Target, a bacterial DUF1080 domain-containing protein: MIRGYKTFRSAVLILFSIFFASSTFARQVEEWPYERLFKESDLVVIAHVQGWVVTKKEWNEKFFDKTRFEGVKTIFGANFSLKGDPPLCIWLNHFRYKEGAVRYNDGPGLVAFLKEPLQIEVKGNVKNKGKLHQQSQGLRKISQPEYLLFLKKNKDGEYEPVSGQLDADFSVRALFPAGNIGIRQK

Starting design, a 65-residue minibinder: MKEYLYELKYDGFVVRFKVPENASKRKLNIARYIQRKFKILQNTDDPEIRRIIKELMKFLARLLN

Predicted starting complex, target first:
């Protein structure tokens, strides 16, 4: 479901650029290549999740129903920095769907987190009766999931996705998406 | 100042980056991280994971060049 949502948004962006330039649509999604993300960020880190808290911040974007979302601060620890000097605890302000909320088919690009340590299928050559063939060698556990963060400091001195709250997923990139390494999503 | 040039090649994918002899800790960490991701690229056939890793490695290499 989450992967289909991101794929669907990418397809919508392509369609806007090709065929629907004259049509009135709810919003257009800007392009955020790595170079733009890096340039516009105050802090760029590879980090791991330490925890989260729900906040009283309300959804204030001009799209989508605010009653479906709740404010969250996610706490990251930096593994190392690509730009800027991270604090010991990086507090990221973002939003998530409230529990039980009806999800949009083409909603905001919210941050998604990997729930478990990732495993990858290791493949190699195995000799059987003098012939080599490739087969799975099993799963190798990858340690704590990593995220590439592109963050800006707001007027209150807190961190936010540099790409904005409608498209926060551009600024918070799971480096091993769940289910992409032979692991089922969820 | 002397710079070491690294070239990582696998299955038609190529990434090149430079590491100065006296590279900062930040640059050394980036170079080491590229190597770790390259190992993962060599060990997965998932096309989406391969795409993500290739794009990440290119981005990180540009920070070193």
């Amino acid at each position: 479901m989450i992967r289909g949502y991101k794929t669907f948004r990418s397809a919508v962006l392509i369609l806007f650029s090709i065929f629907f330039a004259s049509s009135t649509f709810a919003r257009q999604v800007e392009e955020w290549p790595y170079e733009r993300l890096f340039k516009e960020s105050d802090l760029v880190v590879i980090a791991h999740v330490q925890g989260w808290v729900v906040t009283k911040k309300e959804w204030n974007e001009k799209f989508f129903d605010k009653t479906r979302f709740e404010g969250v601060k996610t706490i990251f620890g930096a593994n190392f920095s690509l730009k800027g000097d991270p604090p010991l605890c990086i507090w990221l302000n973002h939003f998530r769907y409230k529990e039980g909320a009806v999800r949009y088919n083409d909603g905001p690009g919210l941050v998604a987190f990997l729930k478990e340590p990732l495993q990858i299928e290791v493949k190699g050559n195995v000799k059987n009766k003098g012939k080599l063939h490739q087969q799975s060698q099993g799963l190798r556990k990858i340690s704590q999931p990593e995220y590439l963060l592109f963050l800006k400091k707001n007027k209150d001195g807190e961190y936010e996705p540099v790409s904005g709250q409608l498209d926060a997923d551009f600024s918070v990139r799971a480096l091993f998406p769940a289910g992409n390494i032979g692991i089922r999503q969820k | 100042m002397k710079e070491y040039l690294y070239e990582l090649k696998y299955d038609g994918f190529v990434v090149r980056f430079k590491v100065p002899e006296n590279a900062s800790k930040r640059k050394l960490n980036i170079a080491r991280y590229i190597q770790r991701k390259f190992k993962i690229l060599q060990n997965t056939d998932d096309p989406e994971i391969r795409r993500i890793i290739k794009e990440l490695m290119k981005f990180l290499a540009r920070l070193l060049n």

The binder meets the site with two helices. The first lies against the target's I46, F80, L82 and E146, and the second reaches Y34, E35, F38 and F150. Both touch the target loop that includes L175, F176 and P177. All structures and binding effects here are computed rather than measured, and may be mistaken. Each design mutates the reference, the best binder so far.

## Design 1: R26D and F59W

Relative to the reference, R26D with F59W makes the predicted interaction much weaker. In the first helix, R26 hydrogen-bonds to the backbone of target S81 and G84 and packs against L82; the short, acidic aspartate only grazes this stretch. In the second, tryptophan keeps F59's contacts with target Y34, F38 and F150 and adds L148. The binder shifts, and its Y33 loses target E146. Lost hydrogen bonds or extra bulk could each be responsible.

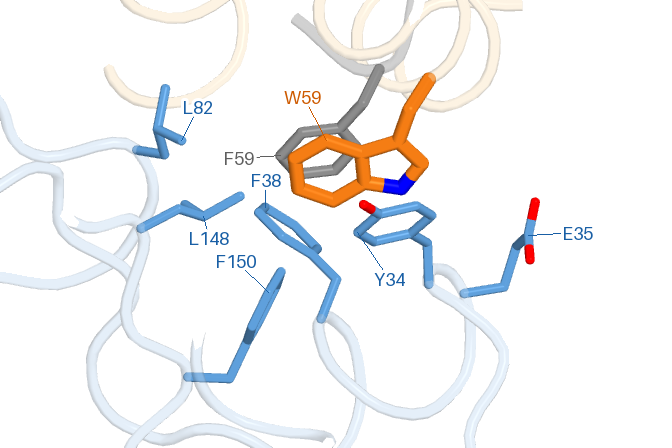
F59W near target Y34, F38, L148 and F150, with the old side chain gray, the new one orange and target residues blue. Only one of the repeated predictions is pictured each time, with dashes for its possible hydrogen bonds; the description keeps to bonds found in a majority of the models.

## Design 2: Y33K

For this binder, Y33K is predicted to hinder binding severely. Y33, in the first helix, rests against target I46, F80, E146 and L175 and hydrogen-bonds to E146. The mutant has no reliable placement, so its contacts are unknown. Lysine could in principle pair with E146, but probably cannot replace a broad ring on this largely nonpolar patch.

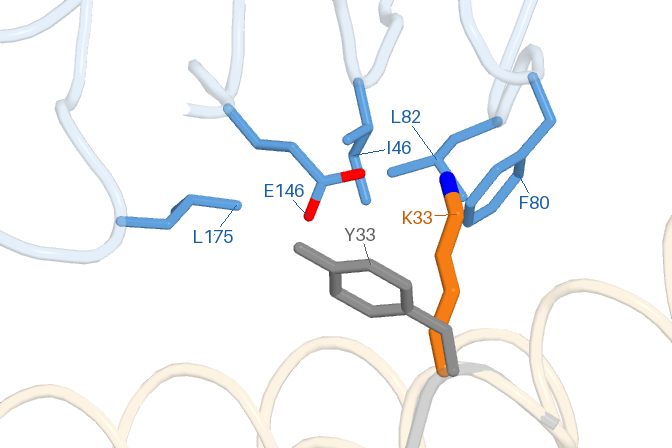
Y33K laid onto the reference pose, with target I46, F80, E146 and L175.

## Design 3: Y33H and E55D

Once Y33H and E55D are introduced, the modelled interaction weakens sharply. Histidine retains only target I46 from the tyrosine's contacts, and the binder shifts. Position 55, in the second helix, merely brushes target Y34 with either acid. The smaller ring is the likelier cause, consistent with design 2, though the mutations are not separated.

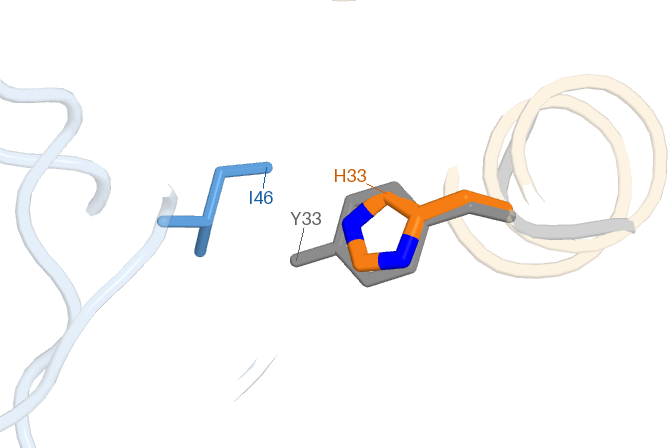
Y33H beside target I46, with the old binder laid onto the new pose.

## Design 4: P47E

Compared with the reference, P47E makes the predicted interaction stronger. Neither residue holds a steady target contact from this position early in the second helix. The binder resettles: I30 gains target F80 and I52 gains L175 and F176, while I40 leaves F176 and R26 loses its bond to S81. Similar shifts accompany design 3, so they do not explain the gain. Replacing a rigid proline may change how the helix begins. P47E is carried into the new reference.

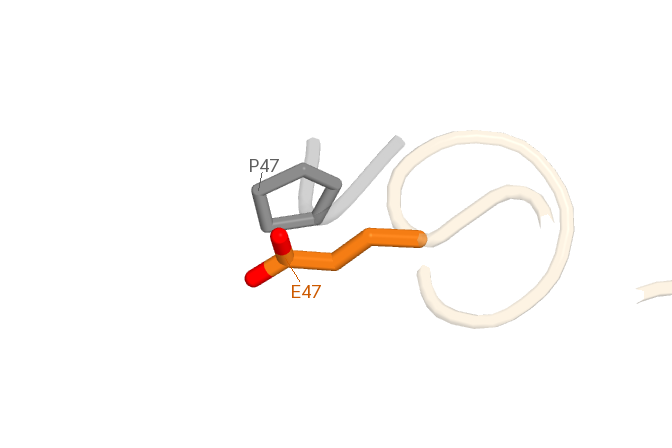
P47E, with no target residue close enough to be drawn.

## Design 5: E55Y and L60I

Together, E55Y and L60I are expected to hinder binding badly. In the current reference, E55 hydrogen-bonds to and packs against target Y34, while L60, further along the second helix, touches L82. The mutant finds no dependable pose. Tyrosine removes the carboxylate and adds bulk, and isoleucine branches close to the backbone, which suits helices less well. Either could be the problem.

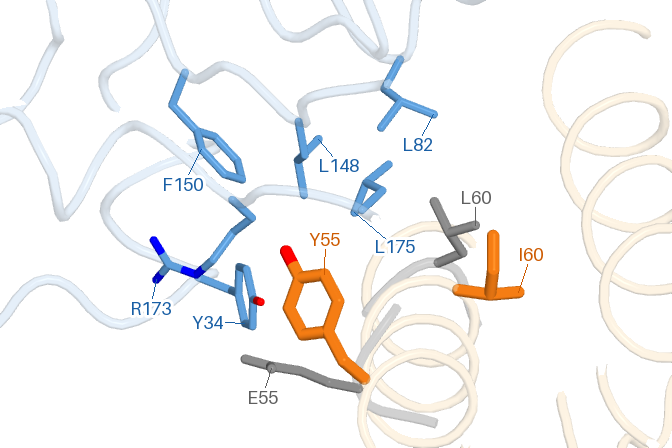
E55Y and L60I laid onto the reference pose, near target Y34, L82 and L175.

## Design 6: E48T and F59Y

With E48T and F59Y in place, the predicted interaction weakens greatly. Beforehand, E48 in the second helix lies against target P177, and F59 sits among Y34, L82, L148 and F150. Afterwards, the binder's placement is too uncertain to assign contacts. Burying a hydroxyl in that hydrophobic pocket could be costly, as could threonine's poorer fit to a helix.

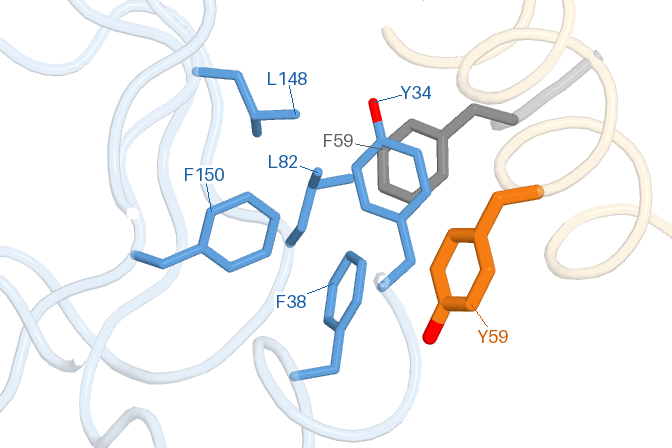
F59Y among target Y34, F38, L82, L148 and F150.

## Design 7: R26K and E55M

Relative to the reference, R26K with E55M makes the computed interaction far weaker. R26 packs against target L82 and K83 and bonds to the G84 backbone, whereas lysine only skims them. Methionine still touches target Y34 but loses E55's hydrogen bond. Since lysine keeps the charge, arginine's reach and guanidinium group may be what matter, although E55M could also account for the loss.

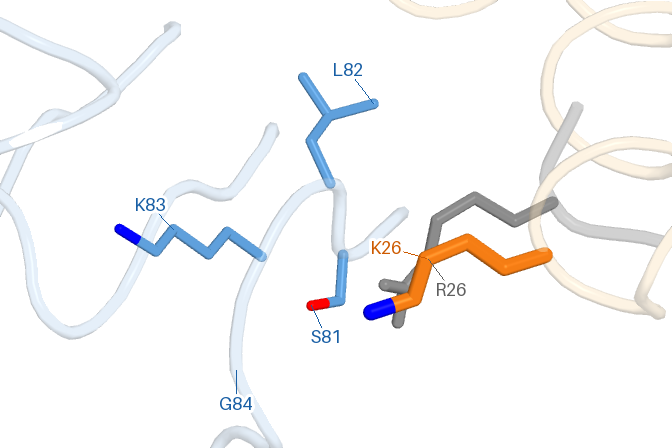
R26K beside target S81, L82, K83 and G84.

## Design 8: Y6F and I49Y

For this binder, Y6F with I49Y is predicted to help binding. Position 6, in the first strand, has no steady target contact before or after. In the second helix, I49 touches target P177, and tyrosine extends this to F176. Binder R26 regains its bond to S81, while N29 and I30 leave F80 and I52 leaves P177. An aromatic ring against phenylalanine and proline is a plausible source of the gain, but Y6F may contribute indirectly. Both mutations enter the reference.

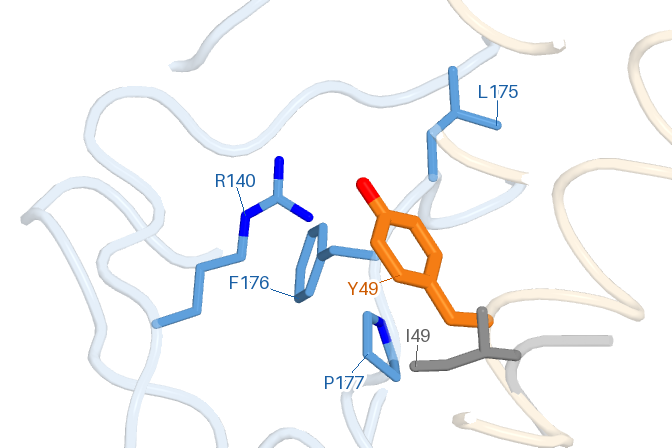
I49Y near target R140, L175, F176 and P177.

## Design 9: N29D

Once N29D is introduced, the predicted interaction persists essentially unaltered. N29, in the first helix, now has no steady target contact, and the similarly sized aspartate just brushes target F80. So peripheral a position apparently tolerates the added charge. The mutation is not kept.

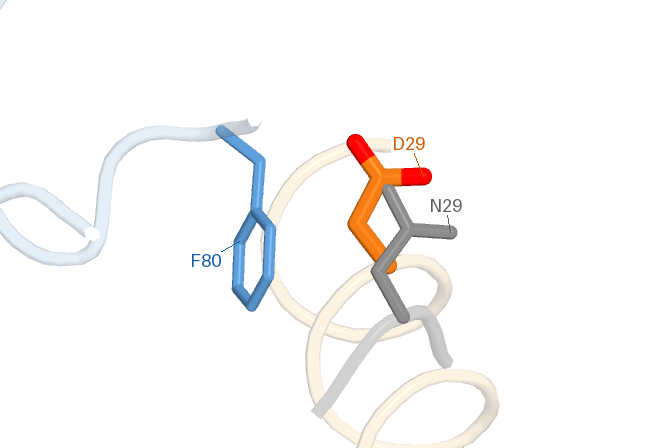
N29D beside target F80.

## Design 10: E48L

Against the reference, E48L makes the modelled interaction much weaker. E48 rests on target P177, but leucine makes no lasting contact despite being more hydrophobic. That small change hardly explains so large a loss. Glutamate may also favor the start of the helix, where negative charge is often stabilizing, which would fit design 6 too.

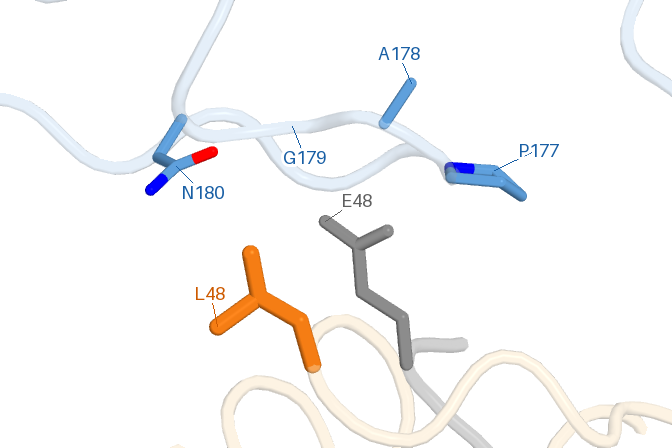
E48L near target P177, A178, G179 and N180.

## Design 11: N43Q

N43Q is predicted to be binding-neutral. N43, late in the first helix, makes no steady target contact, and the longer glutamine only just reaches target R140. Binder Y49 also picks up target I120. These additions seem too marginal to matter, and the reference stays.

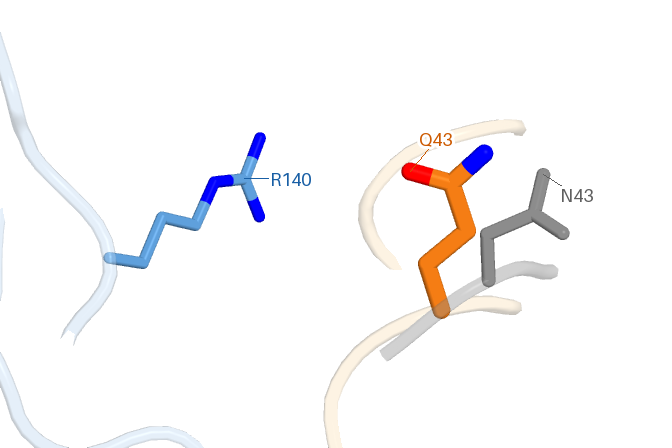
N43Q near target R140.

## Design 12: E55I and L56Y

Once E55I and L56Y are introduced, the computed interaction weakens markedly. Isoleucine gives up E55's packing on target Y34. Next door, tyrosine keeps L56's contact with target L175 and adds R173. Elsewhere, binder Y33 gains E146 and I52 gains P177, but F59 loses F150 and R62 loses its salt bridge to E35. The larger ring may disturb the seating of the second helix, though its effect cannot be separated from that of E55I.

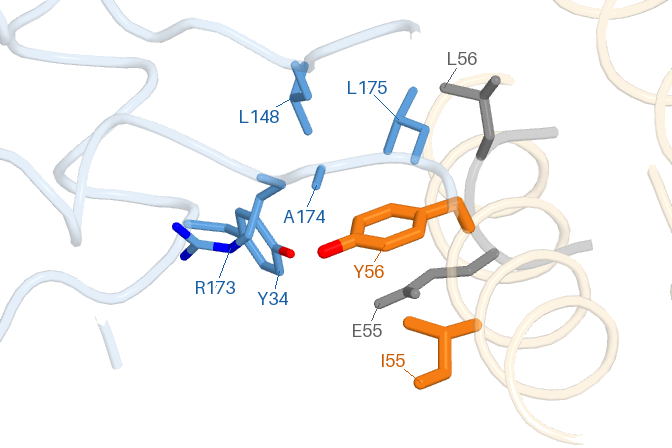
L56Y and E55I near target Y34, R173 and L175.

## Design 13: Y49F and F59I

Relative to the reference, Y49F with F59I makes the predicted interaction far weaker. Phenylalanine at 49 preserves the packing on target F176 and P177. Isoleucine at 59 keeps target Y34 and F38 but no longer reaches L148 or F150. An underfilled pocket is the more evident explanation, although losing the hydroxyl at 49 may also count.

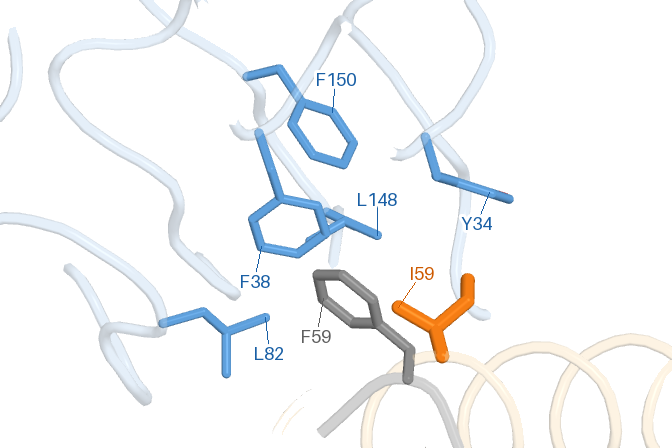
F59I among target Y34, F38, L82, L148 and F150.

## Design 14: Y49E

For this binder, Y49E is expected to hinder binding. Glutamate still touches target F176 but loses P177, and binder K37's salt bridge to target E146 disappears. This single mutation supports the inference from design 8 that a ring suits this nonpolar stretch of loop.

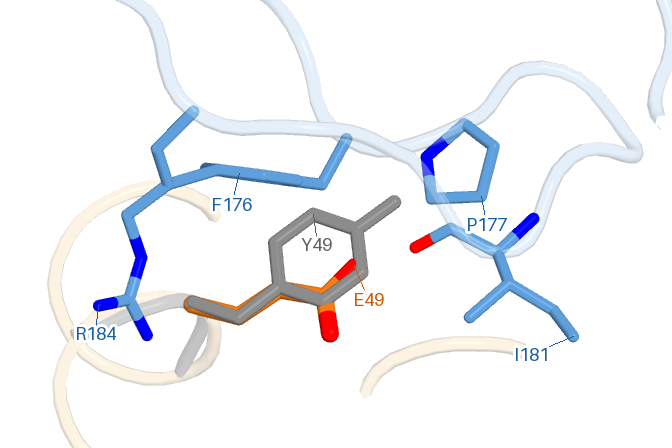
Y49E near target F176, P177, I181 and R184, with the old binder laid onto the new pose.

## Design 15: K37F and E47Q

With K37F and E47Q introduced, the predicted interaction weakens substantially. Position 37, in the first helix, trades its salt bridge with target E146 for packing on L175. Position 47 stays without steady contact. The binder shifts, with N29 and I30 gaining target F80, E48 leaving P177 and I52 leaving L175. Leaving E146 without a positive partner may be costly, but so may removing the charge at 47.

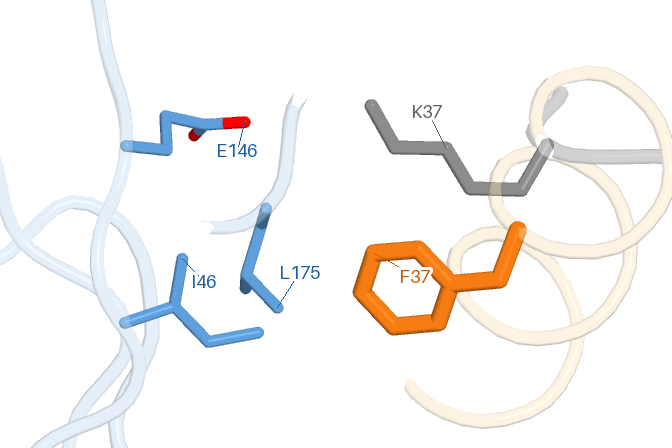
K37F near target I46, E146 and L175.

## Design 16: N29D and I40E

Compared with the reference, N29D with I40E makes the modelled interaction stronger. D29 packs against target F80, where N29 had no steady contact. In the same helix, I40 only grazes target R140, and glutamate holds no steady contact at all. The binder shifts: R36 replaces K37 as the salt-bridge partner of target E146, and Y33 gains packing on E146 and L175, while E48 leaves P177 and I52 leaves L175. Because N29D alone is neutral, the gain appears to need I40E, alone or in combination, perhaps acting through the shift. Both mutations are kept.

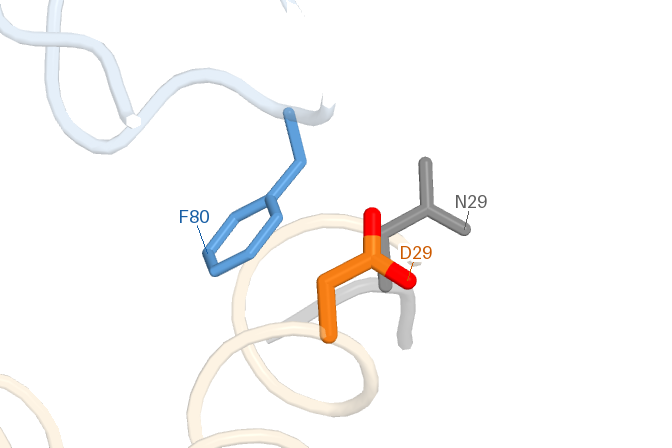
N29D next to target F80.

## The resulting binder

Design 16 is the best overall, carrying Y6F, N29D, I40E, P47E and I49Y. It is predicted to bind far better than the start, with a confidently modelled interface.

Final sequence: MKEYLFELKYDGFVVRFKVPENASKRKLDIARYIQRKFKELQNTDDEEYRRIIKELMKFLARLLN

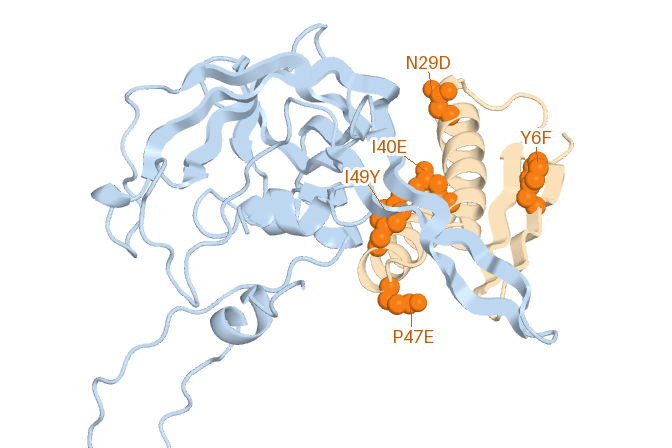
The final complex, with the target pale blue, the binder pale orange and side chains that differ from the start as orange spheres.

## What the target favors

On the first helix, the predictions favor tyrosine at binder position 33, covering target I46, F80 and L175 and hydrogen-bonding to E146. They also favor arginine at 26, bonded to the S81 and G84 backbone. A positive partner for E146 seems useful, and R36 supplies it in the final model, where K37 bonds to the L175 backbone. In the binder's connecting loop, D45 pairs with target K123 and D46 bonds to the A178 backbone, though neither is tested by mutation.

On the second helix, the models favor tyrosine at 49, against target L175, F176 and P177, and phenylalanine at 59, against Y34, F38 and F150. Leucines at 56, 60 and 63 cover target L175, L82 and F38, and R62 pairs with E35. Glutamate is favored at 47 and 48, and possibly at 40 in the first helix, for reasons direct contacts do not reveal.

The clearest things to avoid are lysine at 33, leucine at 48 and glutamate at 49. Every design that changes R26, E55 or F59 is also predicted to bind much worse, though each carries a second mutation that could share the blame.